A phenylalanine on a loop of the target, a DUF982 domain-containing protein from Labrys, sits at the centre of the site considered here. Beside it runs a helix bearing a lysine, a tyrosine and an aspartate. The binder is a nanobody. Its structures, and whether each swap raises, lowers or preserves binding, come from computation rather than measurement.

Target: MSTIPFHHPVSFRLGKGRVVVVRSVQEALDFLDNRWPEVGDDLYIAARSACLEALMDPGKAKAARYAFIDALGEAGLEPAFEFGFMAAMANSSRHRMSS

Starting nanobody: QVQLQESGGGLVQAGGSLRLSCAASGRTSSLLAMAWFRQTPGKEREFVAAITLPSGYALYADSVKGRLTISRGNAKNTVSLQMNVLKPDDTAVYYCAADDGANDSDIVYWGQGTQVTVSS

Co-folded model of the target and the binder:
């Protein structure tokens, strides 16, 4: 099964000074399954379900990414994330979305 | 497709407040996040704030933290930007943007913008 990348990474602080950067559905699922700091709640369950769906349907990777962001926010991990053009705009004064 | 309509722009004195609103219509069932950007003439669009639609987790540009607040509105697929302690540097056209889950690309919908002018 090929790695299903997130369109943009998600980053957050875990513990003292450690920044975790998650770049794929598989990495998010690994964090949810093996490194989650609390007992799962509603958004944790939704994020895990969305990541499992994205393994079967890579077109759902973006939805999985936002569900993961939501779960991190609920857990108080204060995720940072890129929205749409934001990363592309930072790389260039006239950067455009292209294939 | 998705259409975005901004409202609430106008002229306000420095130190004042203004509330922008953006409503999404059309094929909105797969929208995952909405955001505000702003642009002054001769500069690139600048990120202001974003919010996830399912839970309402919000992210802000450093330049606006503590003064601007993004929130989900009363109607579905509506977001607001509460703008407090406005400064002349906040003068810009404010654009609403929306991101959907229909594909894995950076496809983002944009509104036509609403002018905010802050006079000294």
């Amino acid at each position: 099964m090929s790695t299903i990348p997130f369109h943009h990474p998600v980053s957050f602080r875990l513990g003292k000074g450690r920044v975790v950067v998650v770049r794929s559905v598989q990495e998010a699922l690994d964090f949810l399954d093996n490194r989650w700091p609390e007992v799962g709640d509603d958004l944790y369950i939704a994020a895990r379900s969305a990541c499992l769906e994205a393994l079967m349907d890579p077109g759902k990777a973006k939805a999985a990414r936002y569900a993961f962001i939501d779960a991190l926010g609920e857990a108080g991990l204060e995720p940072a994330f890129e929205f749409g053009f934001m990363a592309a705009m930072a790389n260039s004064s006239r950067h455009r979305m292209s294939s | 497709q998705v259409q975005l309509q901004e409202s609430g722009g106008g002229l306000v004195q420095a130190g004042g407040s203004l509330r922008l609103s953006c409503a999404a219509s059309g094929r909105t069932s797969s929208l995952l996040a909405m955001a505000w950007f702003r642009q002054t003439p001769g500069k690139e669009r600048e990120f202001v704030a974003a919010i996830t639609l399912p839970s309402g987790y919000a992210l802000y540009a450093d330049s606006v933290k503590g003064r601007l607040t993004i929130s989900r509105g009363n109607a579905k697929n509506t977001v607001s930007l509460q703008m407090n302690v406005l400064k002349p540097d906040d003068t810009a056209v404010y654009y609403c943007a929306a991101d959907d889950g229909a594909n894995d690309s950076d496809i983002v919908y944009w509104g036509q913008g609403t002018q905010v002018t802050v006079s000294s």

Numbering is sequential along each chain rather than by an antibody scheme. Every swap is in the binder, and each design is compared with the template, the best sequence up to that point.

## Design 1

Q: Are Thr52→Tyr, Leu59→Phe, Asp99→Tyr and Asp100→Trp predicted to harm or help the complex?

A: They harm it greatly, and no reliable placement emerges. In the template, CDR2's Thr52 hydrogen-bonds to target Asp70 and Leu59 meets target Phe81, while CDR3's Asp99 and Asp100 hold target Lys62 by a salt bridge and a backbone hydrogen bond. Four aromatic rings may crowd these contacts, and they remove two negative charges near the lysine.

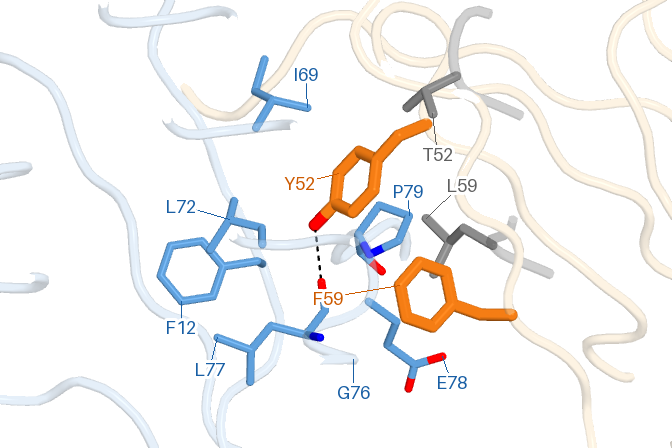
Thr52→Tyr and Leu59→Phe near target Ile69, Leu72 and Pro79, with old side chains gray, new ones orange and target residues blue. The close-ups each come from a single predicted structure, whose polar contacts are dashed; the description keeps to bonds found in a majority of the models.

## Design 2

Q: Do Asp100→Gln and Ser105→Pro disrupt the modelled association?

A: No, they promote it, and this becomes the template. Both CDR3 positions give up backbone hydrogen bonds to target Lys62, while Pro105 settles against target His7. The binder moves, with Ala33 and Ala35 trading target Phe83 for Phe85. Proline may usefully stiffen the loop, but neither swap is tested alone.

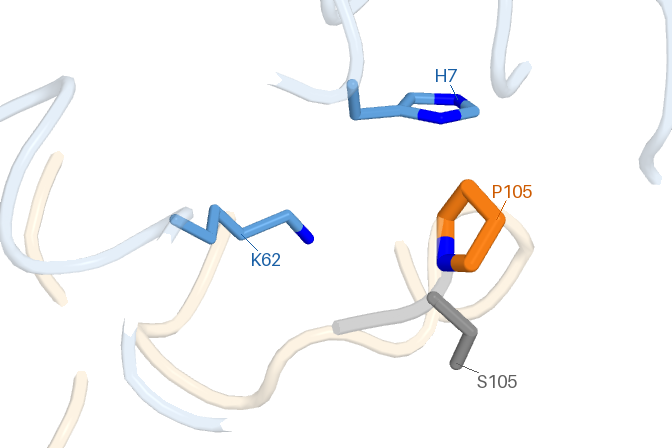
Ser105→Pro with target His7 and Lys62.

## Design 3

Q: What is the predicted effect of Leu32→Ile, Leu53→Trp, Gly101→Leu and Pro105→Asp on binding?

A: Negative. Leu101 reaches target Lys62 and Ala63, and Asp105 gains a salt bridge to that lysine and a hydrogen bond to target His7. However, CDR1's Ile32 loses target Ala63, Tyr57 loses target Phe81, and Trp53 finds no lasting partner. Attractive new contacts need not add up to a better design.

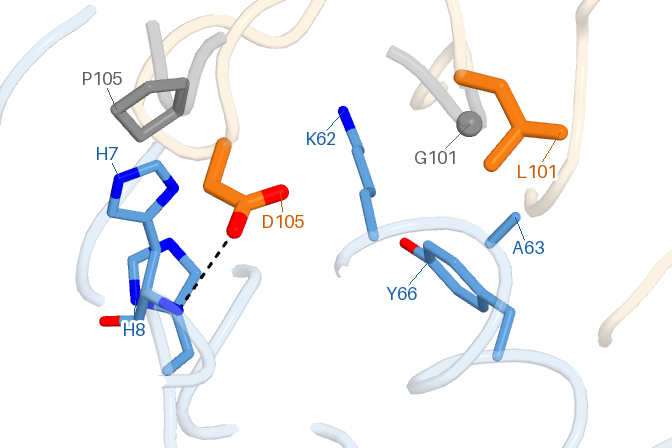
Pro105→Asp and Gly101→Leu with target His7, Lys62 and Ala63.

## Design 4

Q: Are Ala35→Phe, Ile51→Phe, Asp99→Trp and Val108→Met expected to be favourable or unfavourable for binding?

A: Very unfavourable, with no dependable model of the complex. In the template, Ala35 and Val108 lie against target Phe85, and Ile51 only grazes target Phe81. Larger side chains may leave these rings too little room, and tryptophan cannot reproduce Asp99's salt bridge to target Lys62.

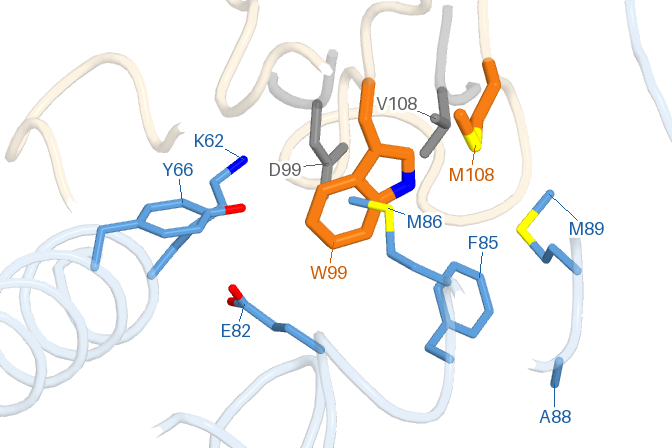
Asp99→Trp and Val108→Met with target Lys62, Tyr66 and Phe85.

## Design 5

Q: What is the computed binding verdict on Met34→Leu and Tyr57→Lys?

A: Unfavourable: much weaker predicted binding, and an uncertain placement. Met34 hardly meets the target. CDR2's Tyr57, by contrast, spans target Ile69, Gly73, Glu78, Pro79 and Phe81 and hydrogen-bonds to the Pro79 backbone. A flexible, charged lysine probably covers this largely nonpolar patch poorly.

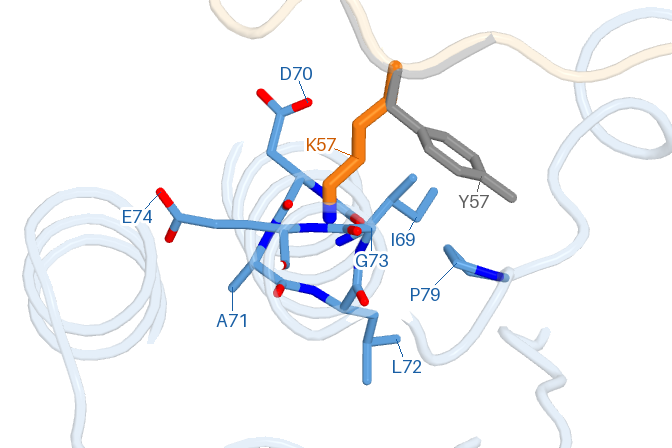
Tyr57→Lys laid onto the template's pose, near target Ile69, Gly73 and Pro79.

## Design 6

Q: Do Leu32→Val and Ala97→Trp harm or help the modelled complex?

A: They do severe harm, leaving no trustworthy arrangement to inspect. The template's Leu32 rests on target Ala63 and Tyr66, and Ala97, at the base of CDR3, meets target Phe85. Valine may fall short of the helix, while tryptophan may fill space the target's ring needs.

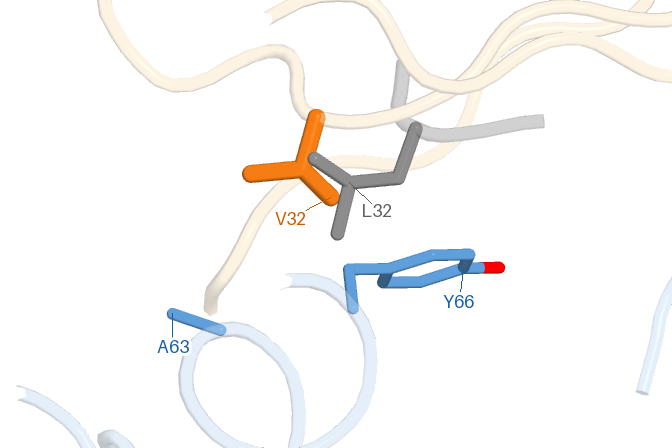
Leu32→Val with target Ala63 and Tyr66.

## Design 7

Q: Are Leu32→Phe, Pro54→Leu, Tyr57→Phe and Gln100→Asp predicted to disrupt association?

A: Yes, badly. Lacking the hydroxyl, Phe57 loses the hydrogen bond to target Pro79 and keeps contact only with that residue and Gly73. Phe32 trades target Ala63 for Phe83, and Leu54 stays marginal. Asp100 regains its backbone bond to target Lys62, but the binder moves and Thr52 no longer nestles against target Asp70. A loosened CDR2 is a plausible cause.

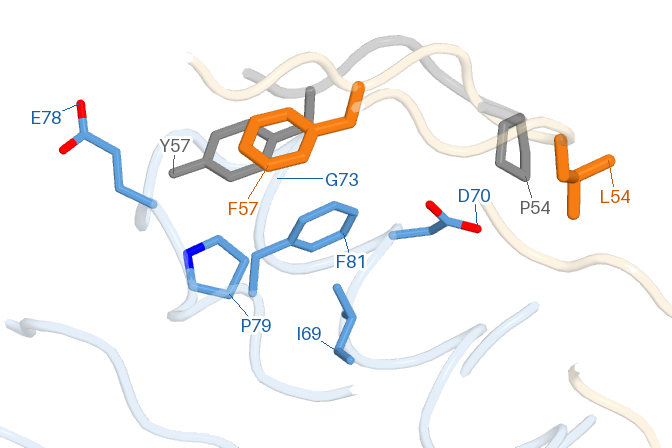
Tyr57→Phe and Pro54→Leu with target Asp70, Gly73 and Pro79.

## Design 8

Q: How do Pro54→Ala and Gln100→Asp affect predicted binding?

A: Positively, giving a new template. Asp100, the starting residue, restores the backbone hydrogen bond to target Lys62, while Ala54, like the proline, only brushes target Asp70. The binder resettles so that Ala33, Ala35 and framework Phe37 meet target Phe83 again instead of Phe85. Since Gln100→Asp also appears in Design 7, the accompanying swaps evidently matter.

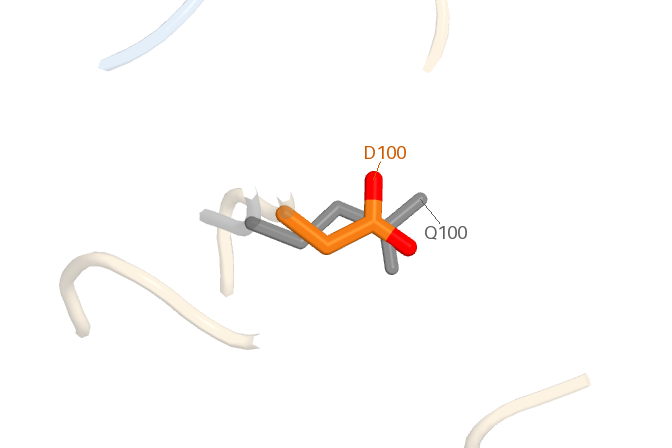
Gln100→Asp, with no target residue near enough to draw.

## Design 9

Q: State whether Ala33→Val and Ala98→Leu are favourable or unfavourable for computed binding.

A: Strongly unfavourable. Val33 still touches target Tyr66 and Phe83, but Leu98 loses even alanine's faint contact with that phenylalanine. The binder is displaced, and Ala35 and Phe37 let go of target Phe83 too. Extra bulk may spoil the hollow that receives the ring.

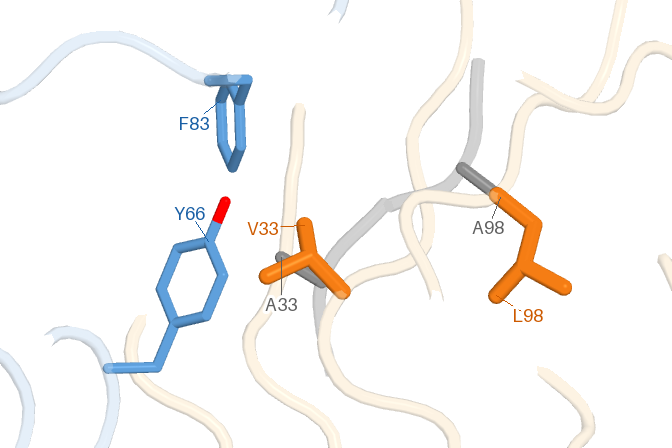
Ala33→Val and Ala98→Leu with target Tyr66 and Phe83.

## Design 10

Q: What is the predicted verdict on Leu32→Trp and Ser55→Arg?

A: Unfavourable: far weaker binding. Leu32 touches target Lys62, Ala63 and Tyr66, whereas Trp32 keeps only the tyrosine. Arg55 might seem a natural partner for target Asp70, yet it loses serine's hydrogen bond there and touches only target Leu43. Both replacements may be too large to sit close to the helix.

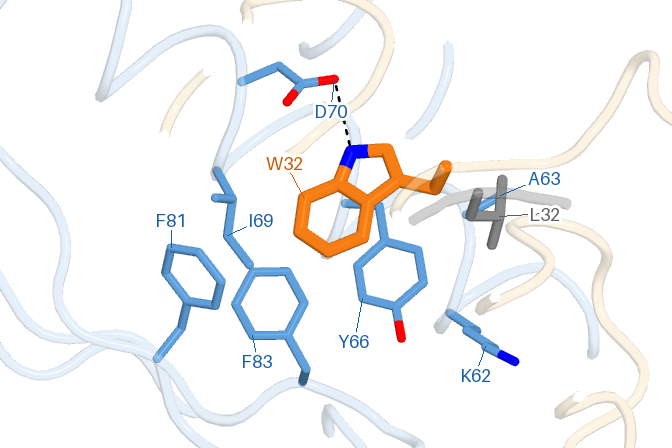
Leu32→Trp with target Lys62, Ala63 and Tyr66.

## Design 11

Q: Are Thr52→Asn and Pro105→Ile expected to harm or help the complex?

A: They harm it substantially. Asn52 preserves the hydrogen bond to target Asp70, and Ile105 exchanges proline's contact with target His7 for a backbone bond to target Lys62. CDR2 sits differently, with Ser55 slipping from target Leu43 and Asp70, and Tyr57 from target Ile69. Keeping one hydrogen bond apparently does not preserve the surrounding fit.

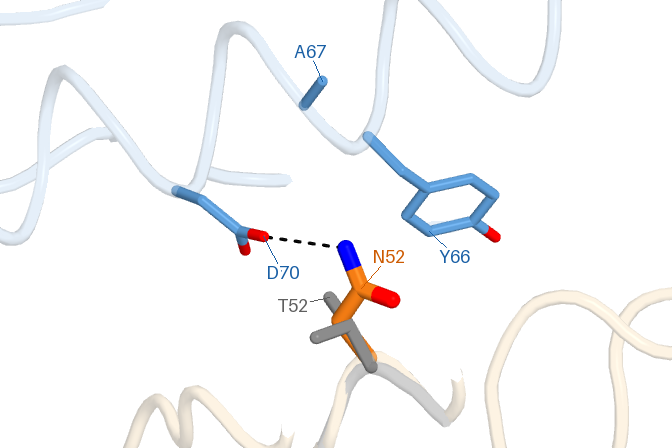
Thr52→Asn near target Tyr66 and Asp70, with the old binder laid onto the new pose.

## Design 12

Q: Do Ala35→Asn and Tyr57→His disrupt the computed association?

A: Yes, severely, and the binder cannot be placed with confidence. Asparagine puts a polar amide where Ala35 meets target Phe83. Histidine is shorter and more polar than Tyr57, so it may struggle both to cover target Ile69 and to reach the Pro79 backbone. Either swap could be responsible.

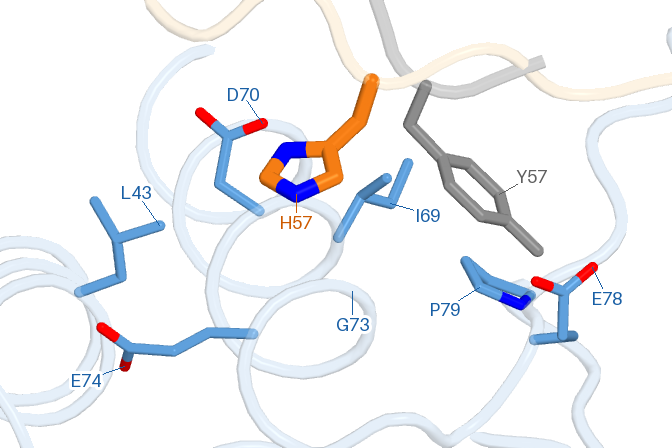
Tyr57→His with target Ile69, Gly73 and Pro79.

## Design 13

Q: What do Leu32→Tyr and Thr52→Ala do to modelled binding?

A: Negative, and markedly so. Ala52 has no hydroxyl to offer target Asp70, and the hydrogen bond disappears. Tyr32 keeps target Ala63 and Tyr66 but loses Lys62. Ala54 moves up against target Asp70, though a methyl group is unlikely to replace a polar partner.

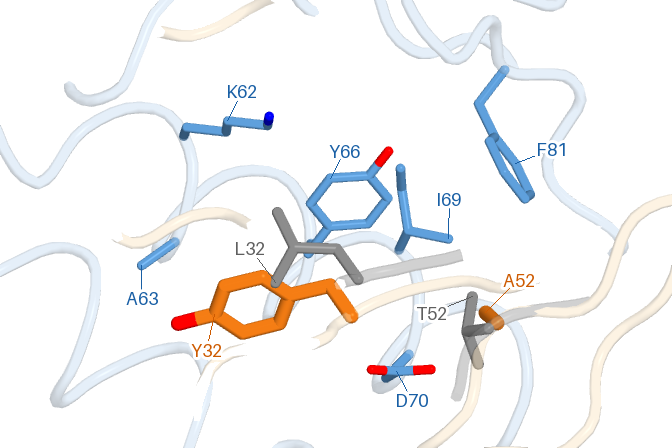
Leu32→Tyr and Thr52→Ala with target Lys62, Tyr66 and Asp70.

## Design 14

Q: Are Ala54→Ser, Tyr57→Leu, Leu59→Met and Ala102→Met predicted to be favourable or unfavourable?

A: Highly unfavourable. Leu57 retains target Ile69, Gly73 and Pro79, but loses Glu78, Phe81 and the hydrogen bond. Met59 adds target Ala80, while Ser54 and Met102 offer little or no contact. Phe37 and Ala97 also leave target Phe83. Hydrophobicity alone seems not to replace tyrosine.

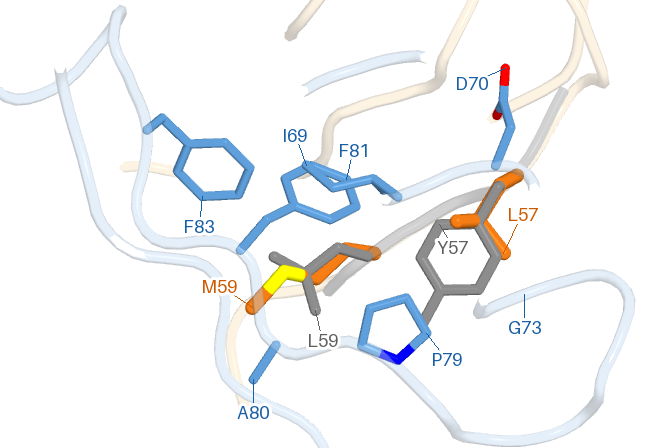
Tyr57→Leu and Leu59→Met with target Ile69, Pro79, Ala80 and Phe81.

## Design 15

Q: What is the binding verdict on Ser55→Gly, Gly101→Ala, Asn103→Thr and Val108→Leu?

A: Favourable: stronger predicted binding, so all four enter the template. Thr103 hydrogen-bonds to target Lys62 through both backbone and side chain, where asparagine had no stable contact. Gly55 bonds to target Asp70 through its backbone, while Ala101 and Leu108 only skim the target. As the binder adjusts, framework Phe47 reaches target Phe83 and Asp106 bonds to target His8. Thr103 is an appealing explanation, but is not isolated.

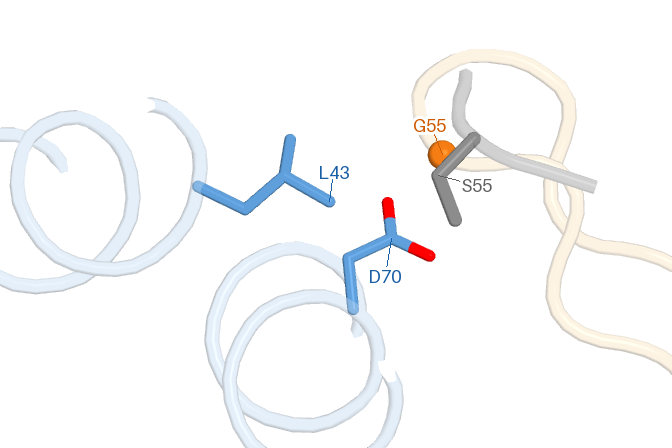
Ser55→Gly with target Leu43 and Asp70.

## Design 16

Q: Do Tyr57→Val and Ala101→Pro harm or help the predicted complex?

A: They harm it. Val57 reaches only target Ile69 and Pro79 and cannot make tyrosine's hydrogen bond, while Thr52 loses its close fit with target Asp70. Position 101 stays at the margin, so the smaller footprint at 57 is the likelier cause.

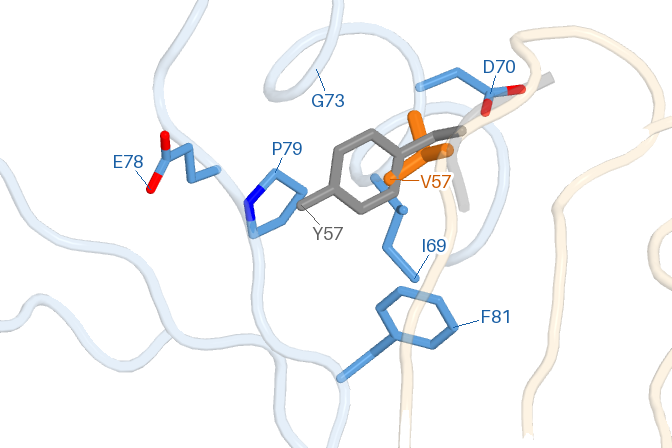
Tyr57→Val with target Ile69, Pro79 and Phe81.

## Design 17

Q: Are Asp99→Ala and Asp104→Asn expected to disrupt association?

A: Yes, greatly. Ala99 still touches target Phe83 but loses the salt bridge to target Lys62 and the hydrogen bond to target Tyr66. Asp100 and Thr103 also lose hydrogen bonds to the lysine, while position 104 remains peripheral. Asp99 probably organises this polar cluster, although both swaps remove nearby negative charge.

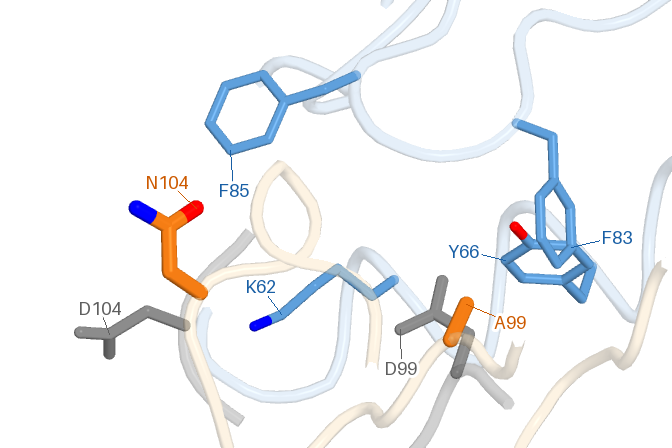
Asp99→Ala and Asp104→Asn with target Lys62, Tyr66 and Phe83.

## The resulting nanobody

Design 15 is the best overall, with a confidently modelled interface and far better predicted binding than the start. It carries Pro54→Ala, Ser55→Gly, Gly101→Ala, Asn103→Thr, Ser105→Pro and Val108→Leu.

Final nanobody: QVQLQESGGGLVQAGGSLRLSCAASGRTSSLLAMAWFRQTPGKEREFVAAITLAGGYALYADSVKGRLTISRGNAKNTVSLQMNVLKPDDTAVYYCAADDAATDPDILYWGQGTQVTVSS

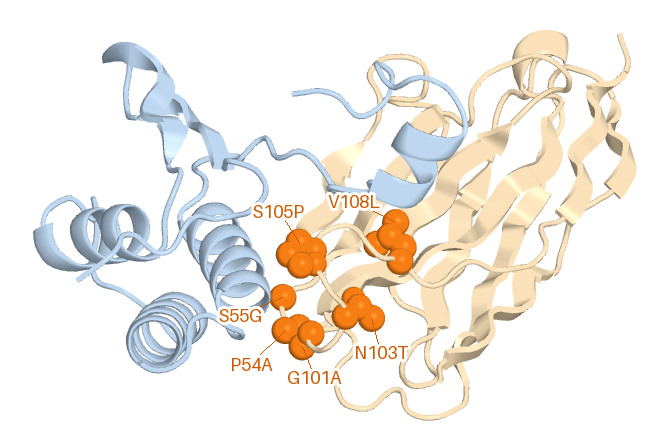
The final complex, with the target pale blue, the binder pale orange and side chains that differ from the start as orange spheres.

## What this target wants

The predictions favour a nonpolar hollow for target Phe83, lined by the binder's small Ala33, Ala35 and Ala50 and aromatic Phe37 and Phe47. Along the target's helix, they favour binder Leu32 against Ala63 and Tyr66, and hydrogen bonds to Asp70 from binder Thr52 and the Gly55 backbone. Target Lys62 is best met by a carboxylate at binder position 99, supported by the Asp100 backbone and Thr103.

At the edges, the preferred binder offers Tyr57's ring and hydroxyl to the patch around target Pro79, Leu59 to target Phe81, and Pro105 and Asp106 to target His7 and His8.

The predictions argue against adding bulk or polarity around the hollow, placing large side chains at binder positions 52 and 55, or replacing Leu32, Tyr57 or Asp99. Because every design combines swaps, these preferences are inferences from recurring patterns and modelled contacts.